# Reshaping a nanobody against a Hymenobacter STAS/SEC14 protein

The starting design is a 116-residue nanobody, modelled across a strand and neighboring helices of a STAS/SEC14 domain-containing protein from Hymenobacter.

Target: MQPHYLSAPGSPNYCQLLYDTDRQWLRVTWQGFVGPEQAREGALAGLQMLQQLHCAYLLNDNSRLEGPWFDSLFWLSHEWGPAAAQAGLRFVAHVAQAQTLVTAYTPTPAHQIFKQFEIQIFDESAEAVEWLSTCQAQEQ

Starting nanobody: QVQLVESGGGLVQPRGSLRLSCAASGFKYPPYLMSWYRQAPGKEREMVSTIGRKGSSTNYSDSVKGRFTISRDNAKNTVYLHMNSLKPEDTAVYYCNAEGSSPYPWGQGTQVTVSS

The predicted pose of the binder on its target:
Amino acid sequence: MQPHYLSAPGSPNYCQLLYDTDRQWLRVTWQGFVGPEQAREGALAGLQMLQQLHCAYLLNDNSRLEGPWFDSLFWLSHEWGPAAAQAGLRFVAHVAQAQTLVTAYTPTPAHQIFKQFEIQIFDESAEAVEWLSTCQAQEQ
Amino acid sequence: QVQLVESGGGLVQPRGSLRLSCAASGFKYPPYLMSWYRQAPGKEREMVSTIGRKGSSTNYSDSVKGRFTISRDNAKNTVYLHMNSLKPEDTAVYYCNAEGSSPYPWGQGTQVTVSS
């Protein structure tokens, strides 16, 4: 399947969406400056793909992200998460932006906010790939 | 039931060393990122160190960098914090937790007290 790219003035290809047919999961990759509006647009595009594919597995890669992304988790937890779960999403591997300390300072871990599916946070995409493959093997 | 059990704390003199352990069990999928936190009386819980599953990705707060080393043994589902050159400012209850995994209740923690 060919990747789908989102672009904005000053932020070319800020979000890449690809269904990996070999691994049977959706991969969303962010790069460069991504503000809250672009983050929402990419997340909506990802949701549309989940709804079309009924894909249970998502790899979200923020490792090359330089912007703020979302300015709060409210929309993701209250709107995006339930809709994605209804579409069949069950496992999310999140590859963190460099310097994961910001994520670790949050006293409410993301998994307590997104109770509809299993979430794991990784430093490296290779570990995210390995974990999602393990989840797929155990679900058979 | 997910369980996180911290151990290895104690009373130690300044510039002494301690090794903390965090035993994790009950996970359906083993957590990839594990972190140590600490909480001193009257202060908020703060992150001390984080480690990825393969042990190649580590991160440390500025206050412990160069003195503390995080490591893990995946066969035992155990994470360690090797604390050297301890200072009175390191006195706190130390907790471990998993980053971004299913809801994990905090354990009891393990008290580290560095005498002045």

Numbering is sequential along each chain, with no antibody scheme. CDR1 lays Tyr29, Tyr32 and Leu33 on a patch that includes the target's Phe91, Phe122 and Trp131. CDR2 meets the target's acidic Asp123 and Glu130, while CDR3 hydrogen-bonds to its His111, Glu118 and Gln120.

Every structure and outcome here comes from computation, with nothing measured. Each round changes the current lead, initially this design.

## Round 1: Thr50→Asn + Ser57→Val

In CDR2, Thr50 has no steady contact, while Ser57 hydrogen-bonds to the target's Asp123. The variant is predicted to bind less avidly than the current lead. It has no reliable pose, but valine cannot make serine's side-chain bond, which may contribute.

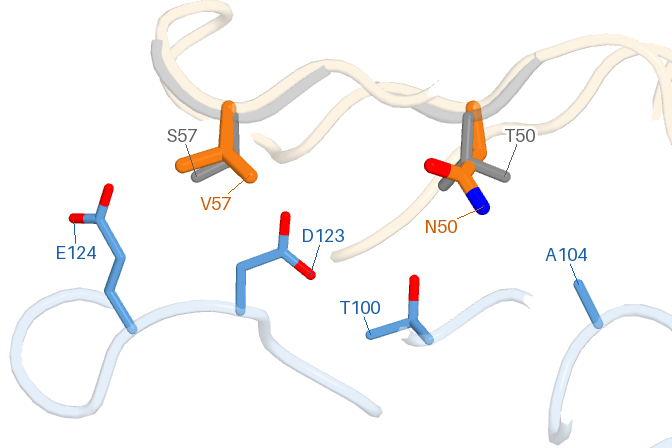
Thr50→Asn + Ser57→Val overlaid on the earlier pose near target Asp123 and Glu124, with old side chains gray, new ones orange and target residues blue. Each close-up shows one of several predicted models, with close polar atoms joined by dashes; the discussion ignores those that don't recur across predictions.

## Round 2: Ser102→Asn + Pro103→Leu

In CDR3, Ser102 hydrogen-bonds to the target's Glu118, and Pro103 grazes its His111. Predicted binding is on par with the current lead's. The placement is too uncertain to say why, and the lead stays.

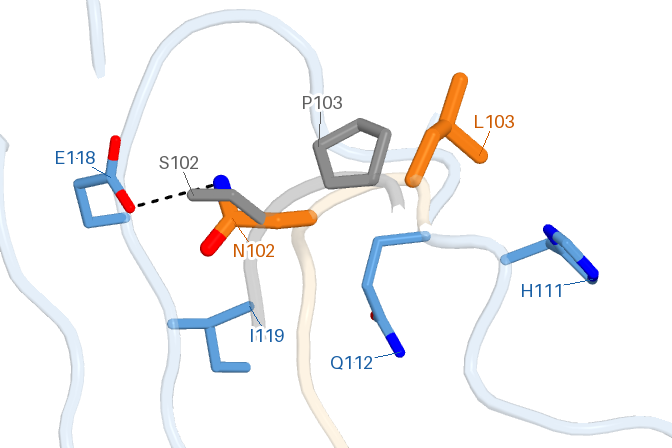
Ser102→Asn + Pro103→Leu near target His111 and Glu118.

## Round 3: Ser57→Arg + Gly100→Ser

Ser57 rests on the target's Asp123, and CDR3's Gly100 pairs backbones with target Gln120. I read the prediction as a gain for binding, and the variant becomes the lead.

Arg57 forms a salt bridge with Asp123, lies against target Leu101, and hydrogen-bonds to the backbones of target Ala98 and Asp123. Ser100 makes only glancing contact. A long, positive side chain plausibly suits this acidic spot, though neither change is tested alone.

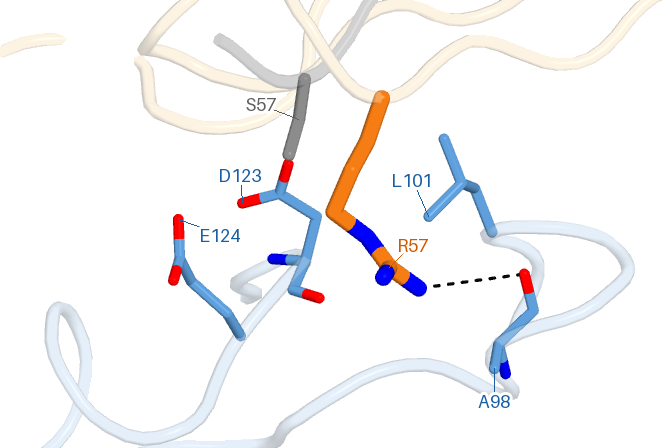
Ser57→Arg with target Ala98, Leu101 and Asp123.

## Round 4: Asn59→Arg + Glu99→Asp

CDR2's Asn59 hydrogen-bonds to the backbone of target Thr100, and CDR3's Glu99 leans on target Ile121. These changes are expected to make binding weaker than the current lead's. No dependable pose emerges, though the shorter aspartate may be a poor partner for greasy Ile121.

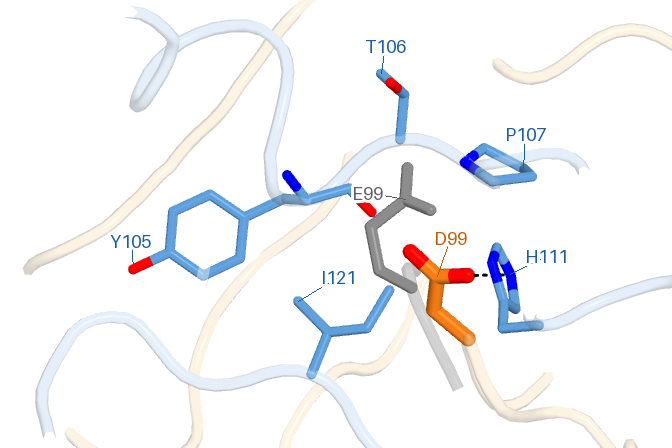
Glu99→Asp near target Tyr105, His111 and Ile121.

## Round 5: Ser101→Gln

The nanobody's Ser101 sits against the target's Glu118 and Ile119, sharing a backbone hydrogen bond with the latter. The computed binding outlook is negative. This single change owns the loss, but without a trustworthy pose the cause stays open.

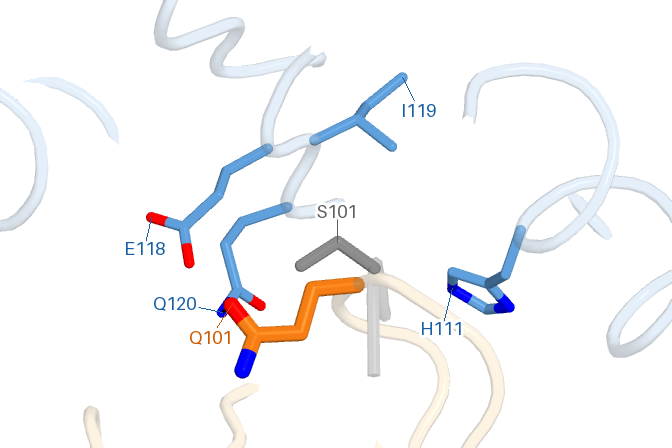
Ser101→Gln near target Glu118 and Ile119.

## Round 6: Lys28→Met + Arg57→Gln

CDR1's Lys28 now forms a salt bridge with target Glu118, as Arg57 does with target Asp123. In predicted binding, the current lead has a large advantage. The variant finds no convincing pose, perhaps because two positive charges are gone from opposite an acidic surface.

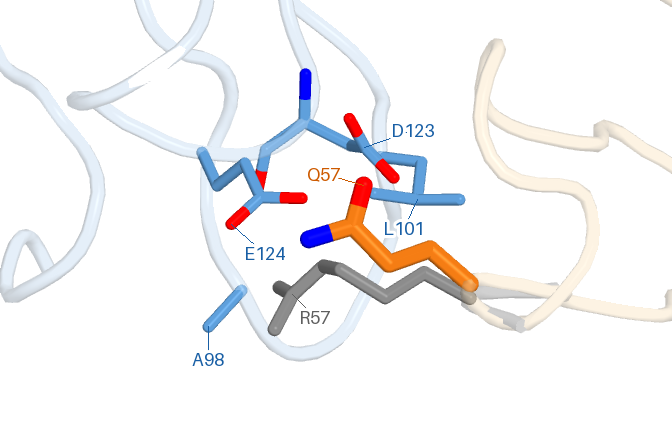
Arg57→Gln overlaid on the earlier pose beside target Leu101 and Asp123.

## Round 7: Asn59→Ile + Ser102→Asp

Asn59 contacts the target's Thr100 and Leu101, while Ser102 brushes its His111. The variant is predicted to bind about as well as the current lead, which stays.

In a shifted pose, Ile59 nestles against target Leu101 and Tyr105, and Asp102 skims target Gln112. Hydrophobic contact may offset the lost hydrogen bond at position 59.

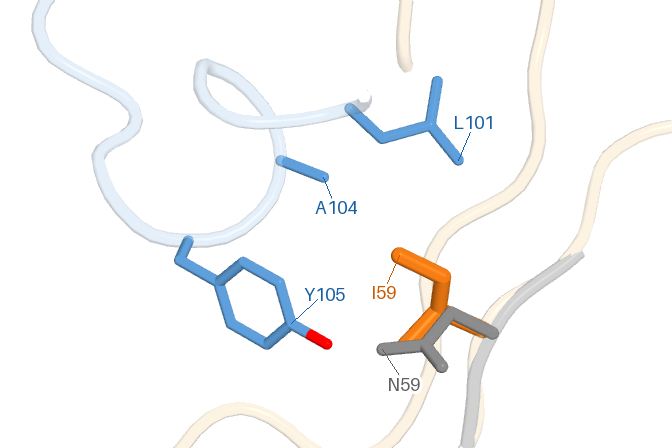
Asn59→Ile near target Leu101 and Tyr105, with the old binder laid onto the new pose.

## Round 8: Arg57→Met + Thr58→Tyr

Arg57 holds the target's Asp123, and neighboring Thr58 grazes target Leu101. Modelled binding is far worse than the current lead's. The pose is unreliable, but methionine offers length without charge, so the result again hints that the salt bridge matters.

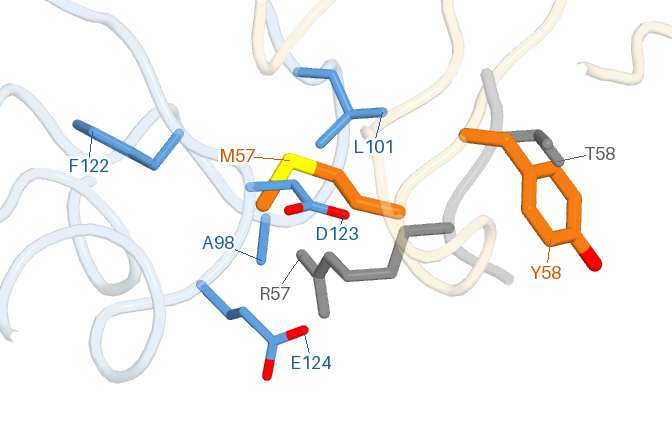
Arg57→Met + Thr58→Tyr overlaid on the earlier pose near target Leu101 and Asp123.

## Round 9: Pro31→Ile

Pro31, in CDR1, has no lasting contact with the target. To my eye, this is a predicted gain for binding, and it is carried forward.

Ile31 has none either, although the nanobody's Arg53 gains a salt bridge with target Glu127. The benefit is presumably indirect: removing proline's ring may let the loop settle differently.

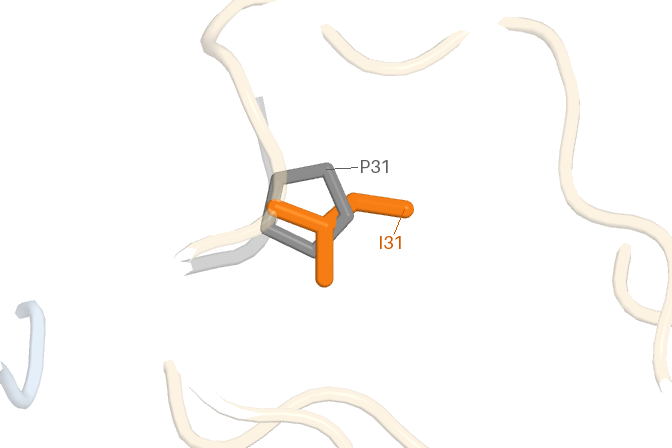
Pro31→Ile, with no target residue close enough to draw.

## Round 10: Asn59→Ser + Ser101→Tyr

Asn59 bonds to the backbone of target Thr100, and Ser101 to those of target Phe117 and Ile119. The pair is expected to weaken binding relative to the current lead.

Tyr101 reaches the target's Ala110, Phe114 and Ile121 and keeps the backbone pairing with Ile119, while Ser59 nearly loses touch. The added packing may not repay the hydrogen bonds lost at both positions.

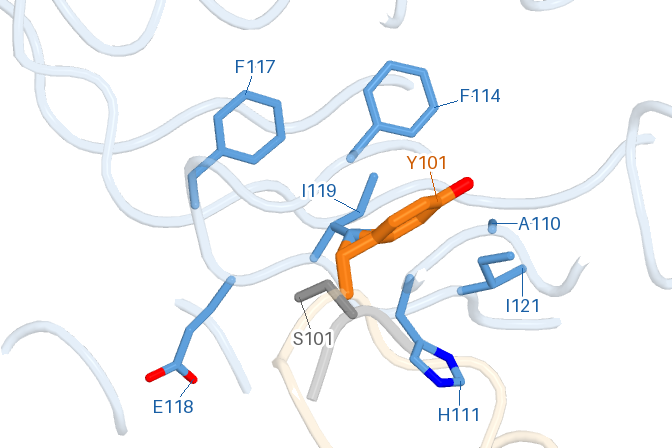
Ser101→Tyr among target Ala110, Phe114, Ile119 and Ile121.

## Round 11: Thr50→Glu + Glu99→Leu

Thr50 now rests on the target's Leu101, and Glu99 only skims its Pro109, Gln120 and Ile121. The predicted binding outlook is strongly negative.

Glu50 hardly reaches Leu101, Leu99 lies on target His111, and Arg53's salt bridge with target Glu127 disappears. A negative charge facing a leucine on an acidic surface is a plausible culprit.

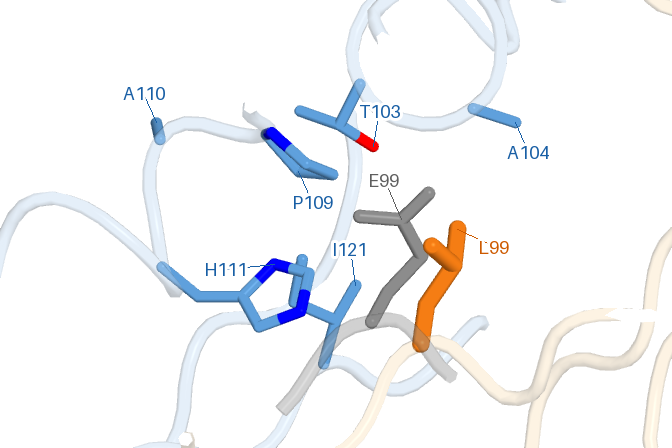
Glu99→Leu near target Pro109, His111 and Ile121.

## Round 12: Leu33→Val + Glu99→Leu

Leu33 spans the target's Ile121, Phe122 and Asp123, while Glu99 has only those faint contacts. Against the current lead, the variant has a large computed advantage in binding, and it takes over.

The pose shifts and Val33 keeps only Phe122. Leu99 now tucks against target Leu101 and Ile121, pairing backbones with the latter. Since the same leucine fared badly in round 11, context seems decisive; the smaller valine may make room for it.

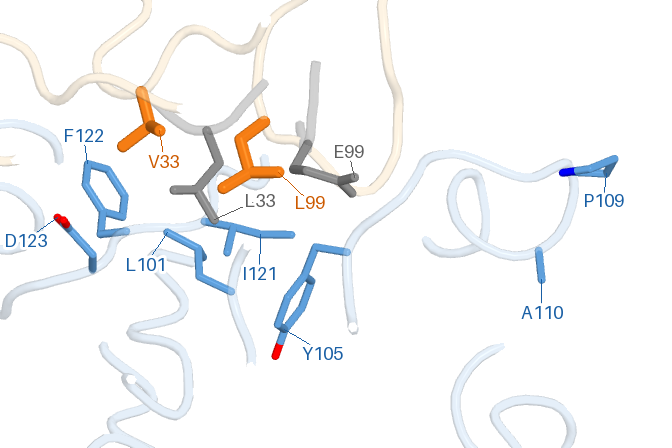
Leu33→Val + Glu99→Leu with target Leu101, Ile121 and Phe122.

## Round 13: Val33→Ala + Gly52→Ser

Val33 sits on the target's Phe122, and CDR2's Gly52 grazes target Glu127. The variant is predicted to bind far less avidly than the current lead.

Ser52 bonds to target Asp123, but the pose moves and Ala33 loses Phe122. Alanine may be too small, or serine may crowd a spot that suits glycine.

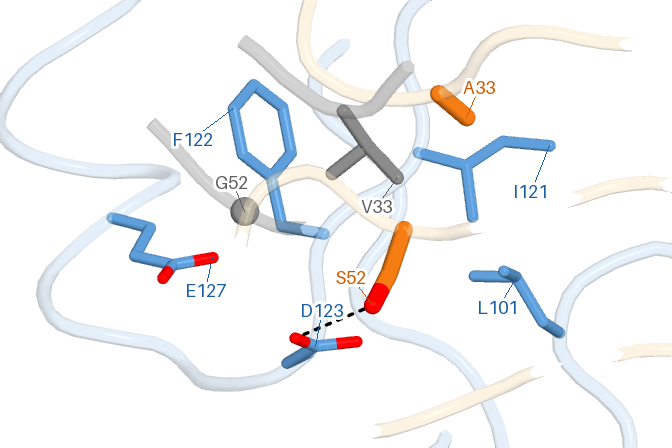
Val33→Ala + Gly52→Ser near target Ile121, Phe122 and Asp123.

## Round 14: Tyr32→Phe + Thr50→Val

Tyr32 lies against the target's Phe122, Glu127 and Trp131 and hydrogen-bonds to its Glu130. Thr50 touches target Leu101. Modelled binding falls far below the current lead's.

Phe32 keeps the packing but loses the Glu130 bond, and Val50 adds target Val102. Each change deletes a hydroxyl, and either could matter in these partly polar surroundings.

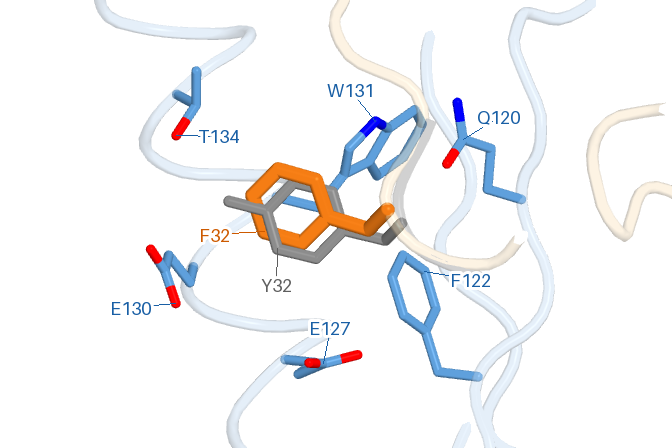
Tyr32→Phe with target Phe122, Glu127, Glu130 and Trp131.

## Round 15: Tyr32→Arg + Ser102→Tyr

Tyr32 fills that same site and also makes a backbone hydrogen bond to target Gln120, while Ser102 skirts target His111 and Phe114. I see a large predicted loss for binding here.

The nanobody shifts, Arg32 retains only target Phe122, and Tyr102 meets target Glu118. Despite the nearby acids, arginine probably cannot replace tyrosine's fit.

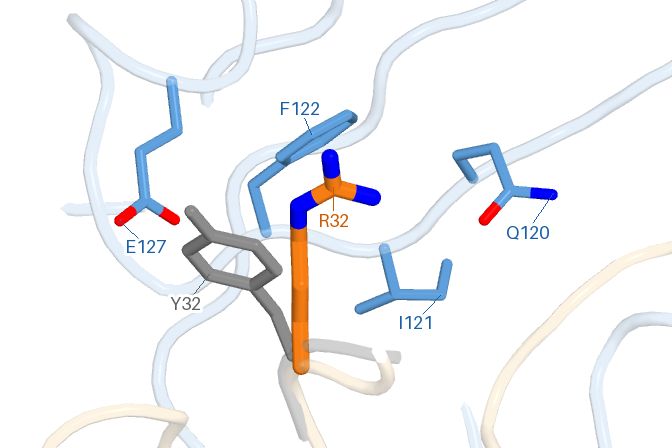
Tyr32→Arg near target Gln120 and Phe122, with the old binder laid onto the new pose.

## Round 16: Tyr29→Trp + Pro103→Tyr

Tyr29 lies among the target's Phe91, Cys135 and Gln138 and hydrogen-bonds to its Glu139. Pro103 rests on target Pro107. These changes are expected to leave binding much weaker than the current lead's.

In an altered pose, Trp29 bonds to target Glu118 but gives up Phe91 and Glu139, and Tyr103 leaves Pro107. The nanobody's Pro30 loses two backbone hydrogen bonds, suggesting that the extra bulk displaces CDR1.

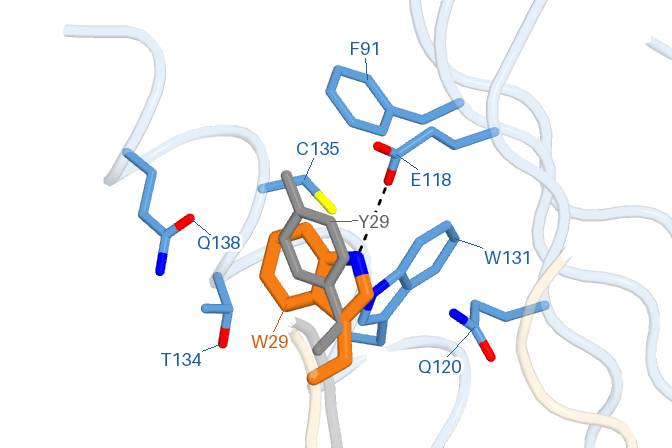
Tyr29→Trp near target Phe91, Glu118 and Cys135, with the old binder laid onto the new pose.

## Round 17: Thr50→Tyr + Ser102→Pro

Thr50 touches only target Leu101, and Ser102 makes fleeting contacts around target His111. The computed binding outlook is positive, making this the new lead.

Tyr50 covers target Leu101 and Val102 and hydrogen-bonds to target Asp123, a natural job for a ring with a polar tip. Pro102 makes little contact, but may steady CDR3, where Ser101 regains its backbone pairing with target Ile119. Either change could contribute.

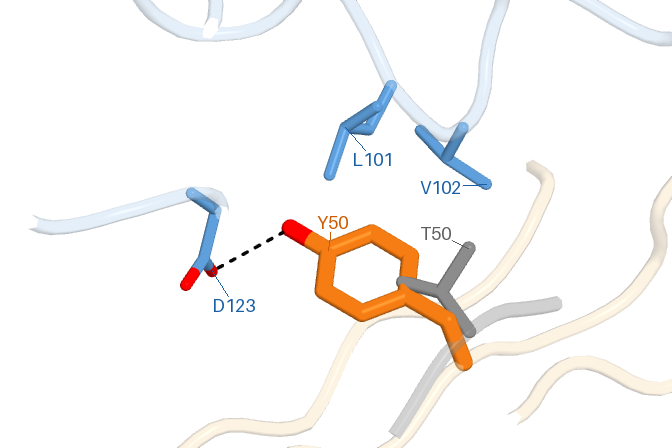
Thr50→Tyr with target Leu101, Val102 and Asp123.

## Round 18: Val33→Ile + Ser101→Trp

Val33 contacts the target's Phe122, and Ser101 its His111 and Ile119. In predicted binding, the variant ties with the current lead, which is kept.

Ile33 holds Phe122, while Trp101 spreads across the target's Leu73, Tyr105, Phe114 and Ile121. Bulk can evidently fit here, but CDR2 loses backbone bonds to target Glu127, possibly cancelling any benefit.

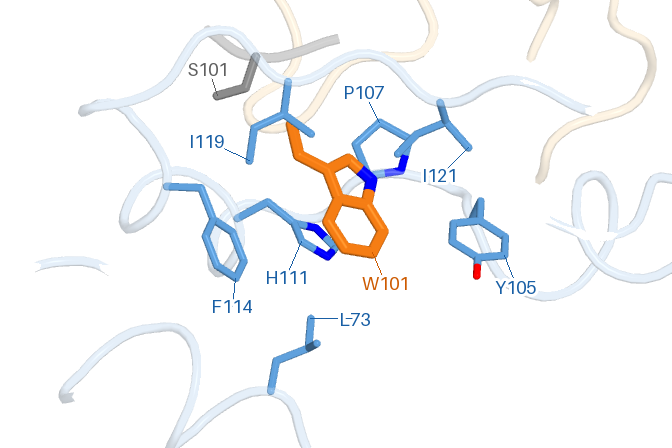
Ser101→Trp among target Leu73, Tyr105, Phe114 and Ile121.

## The resulting design

The best design comes from round 17 and carries Pro31→Ile + Leu33→Val + Thr50→Tyr + Ser57→Arg + Glu99→Leu + Gly100→Ser + Ser102→Pro. It is predicted to bind far better than the start, with a confidently modelled interface.

Final nanobody: QVQLVESGGGLVQPRGSLRLSCAASGFKYPIYVMSWYRQAPGKEREMVSYIGRKGSRTNYSDSVKGRFTISRDNAKNTVYLHMNSLKPEDTAVYYCNALSSPPYPWGQGTQVTVSS

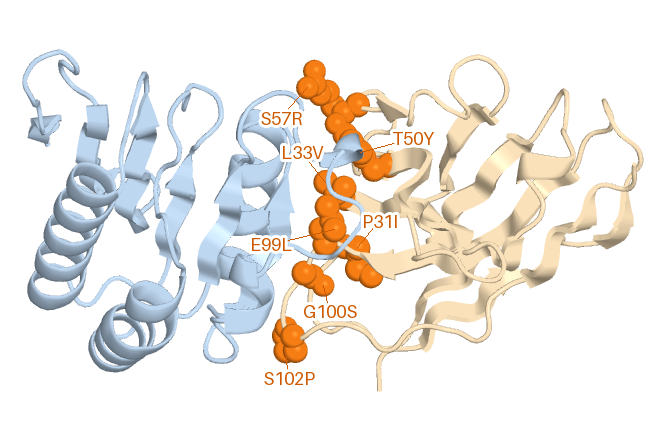
The whole final complex, target pale blue and nanobody pale orange, with side chains that differ from the start as orange spheres.

## What this target wants

The predictions favor backbone hydrogen bonds along the target's Ile119–Ile121 strand, supplied by the nanobody's Pro30, Tyr32, Leu99 and Ser101. Around these, they favor tyrosines at 29 and 32 against the target's Phe91 and Trp131, and a medium hydrophobic residue at 33 on its Phe122. Leucine at 99, alongside Val33, suits target Leu101 and Ile121. Isoleucine beats proline at 31 without any steady contact.

In CDR2, the predictions favor Tyr50 and Arg57 converging on target Asp123, with Lys54 facing target Glu130.

Glutamine at 101 is disfavored, and aromatic bulk there brings no predicted gain in the pairs tried. Other things to avoid, on evidence from paired changes only, are neutralizing Arg57, placing an acid at 50, shrinking 33 to alanine and replacing either CDR1 tyrosine.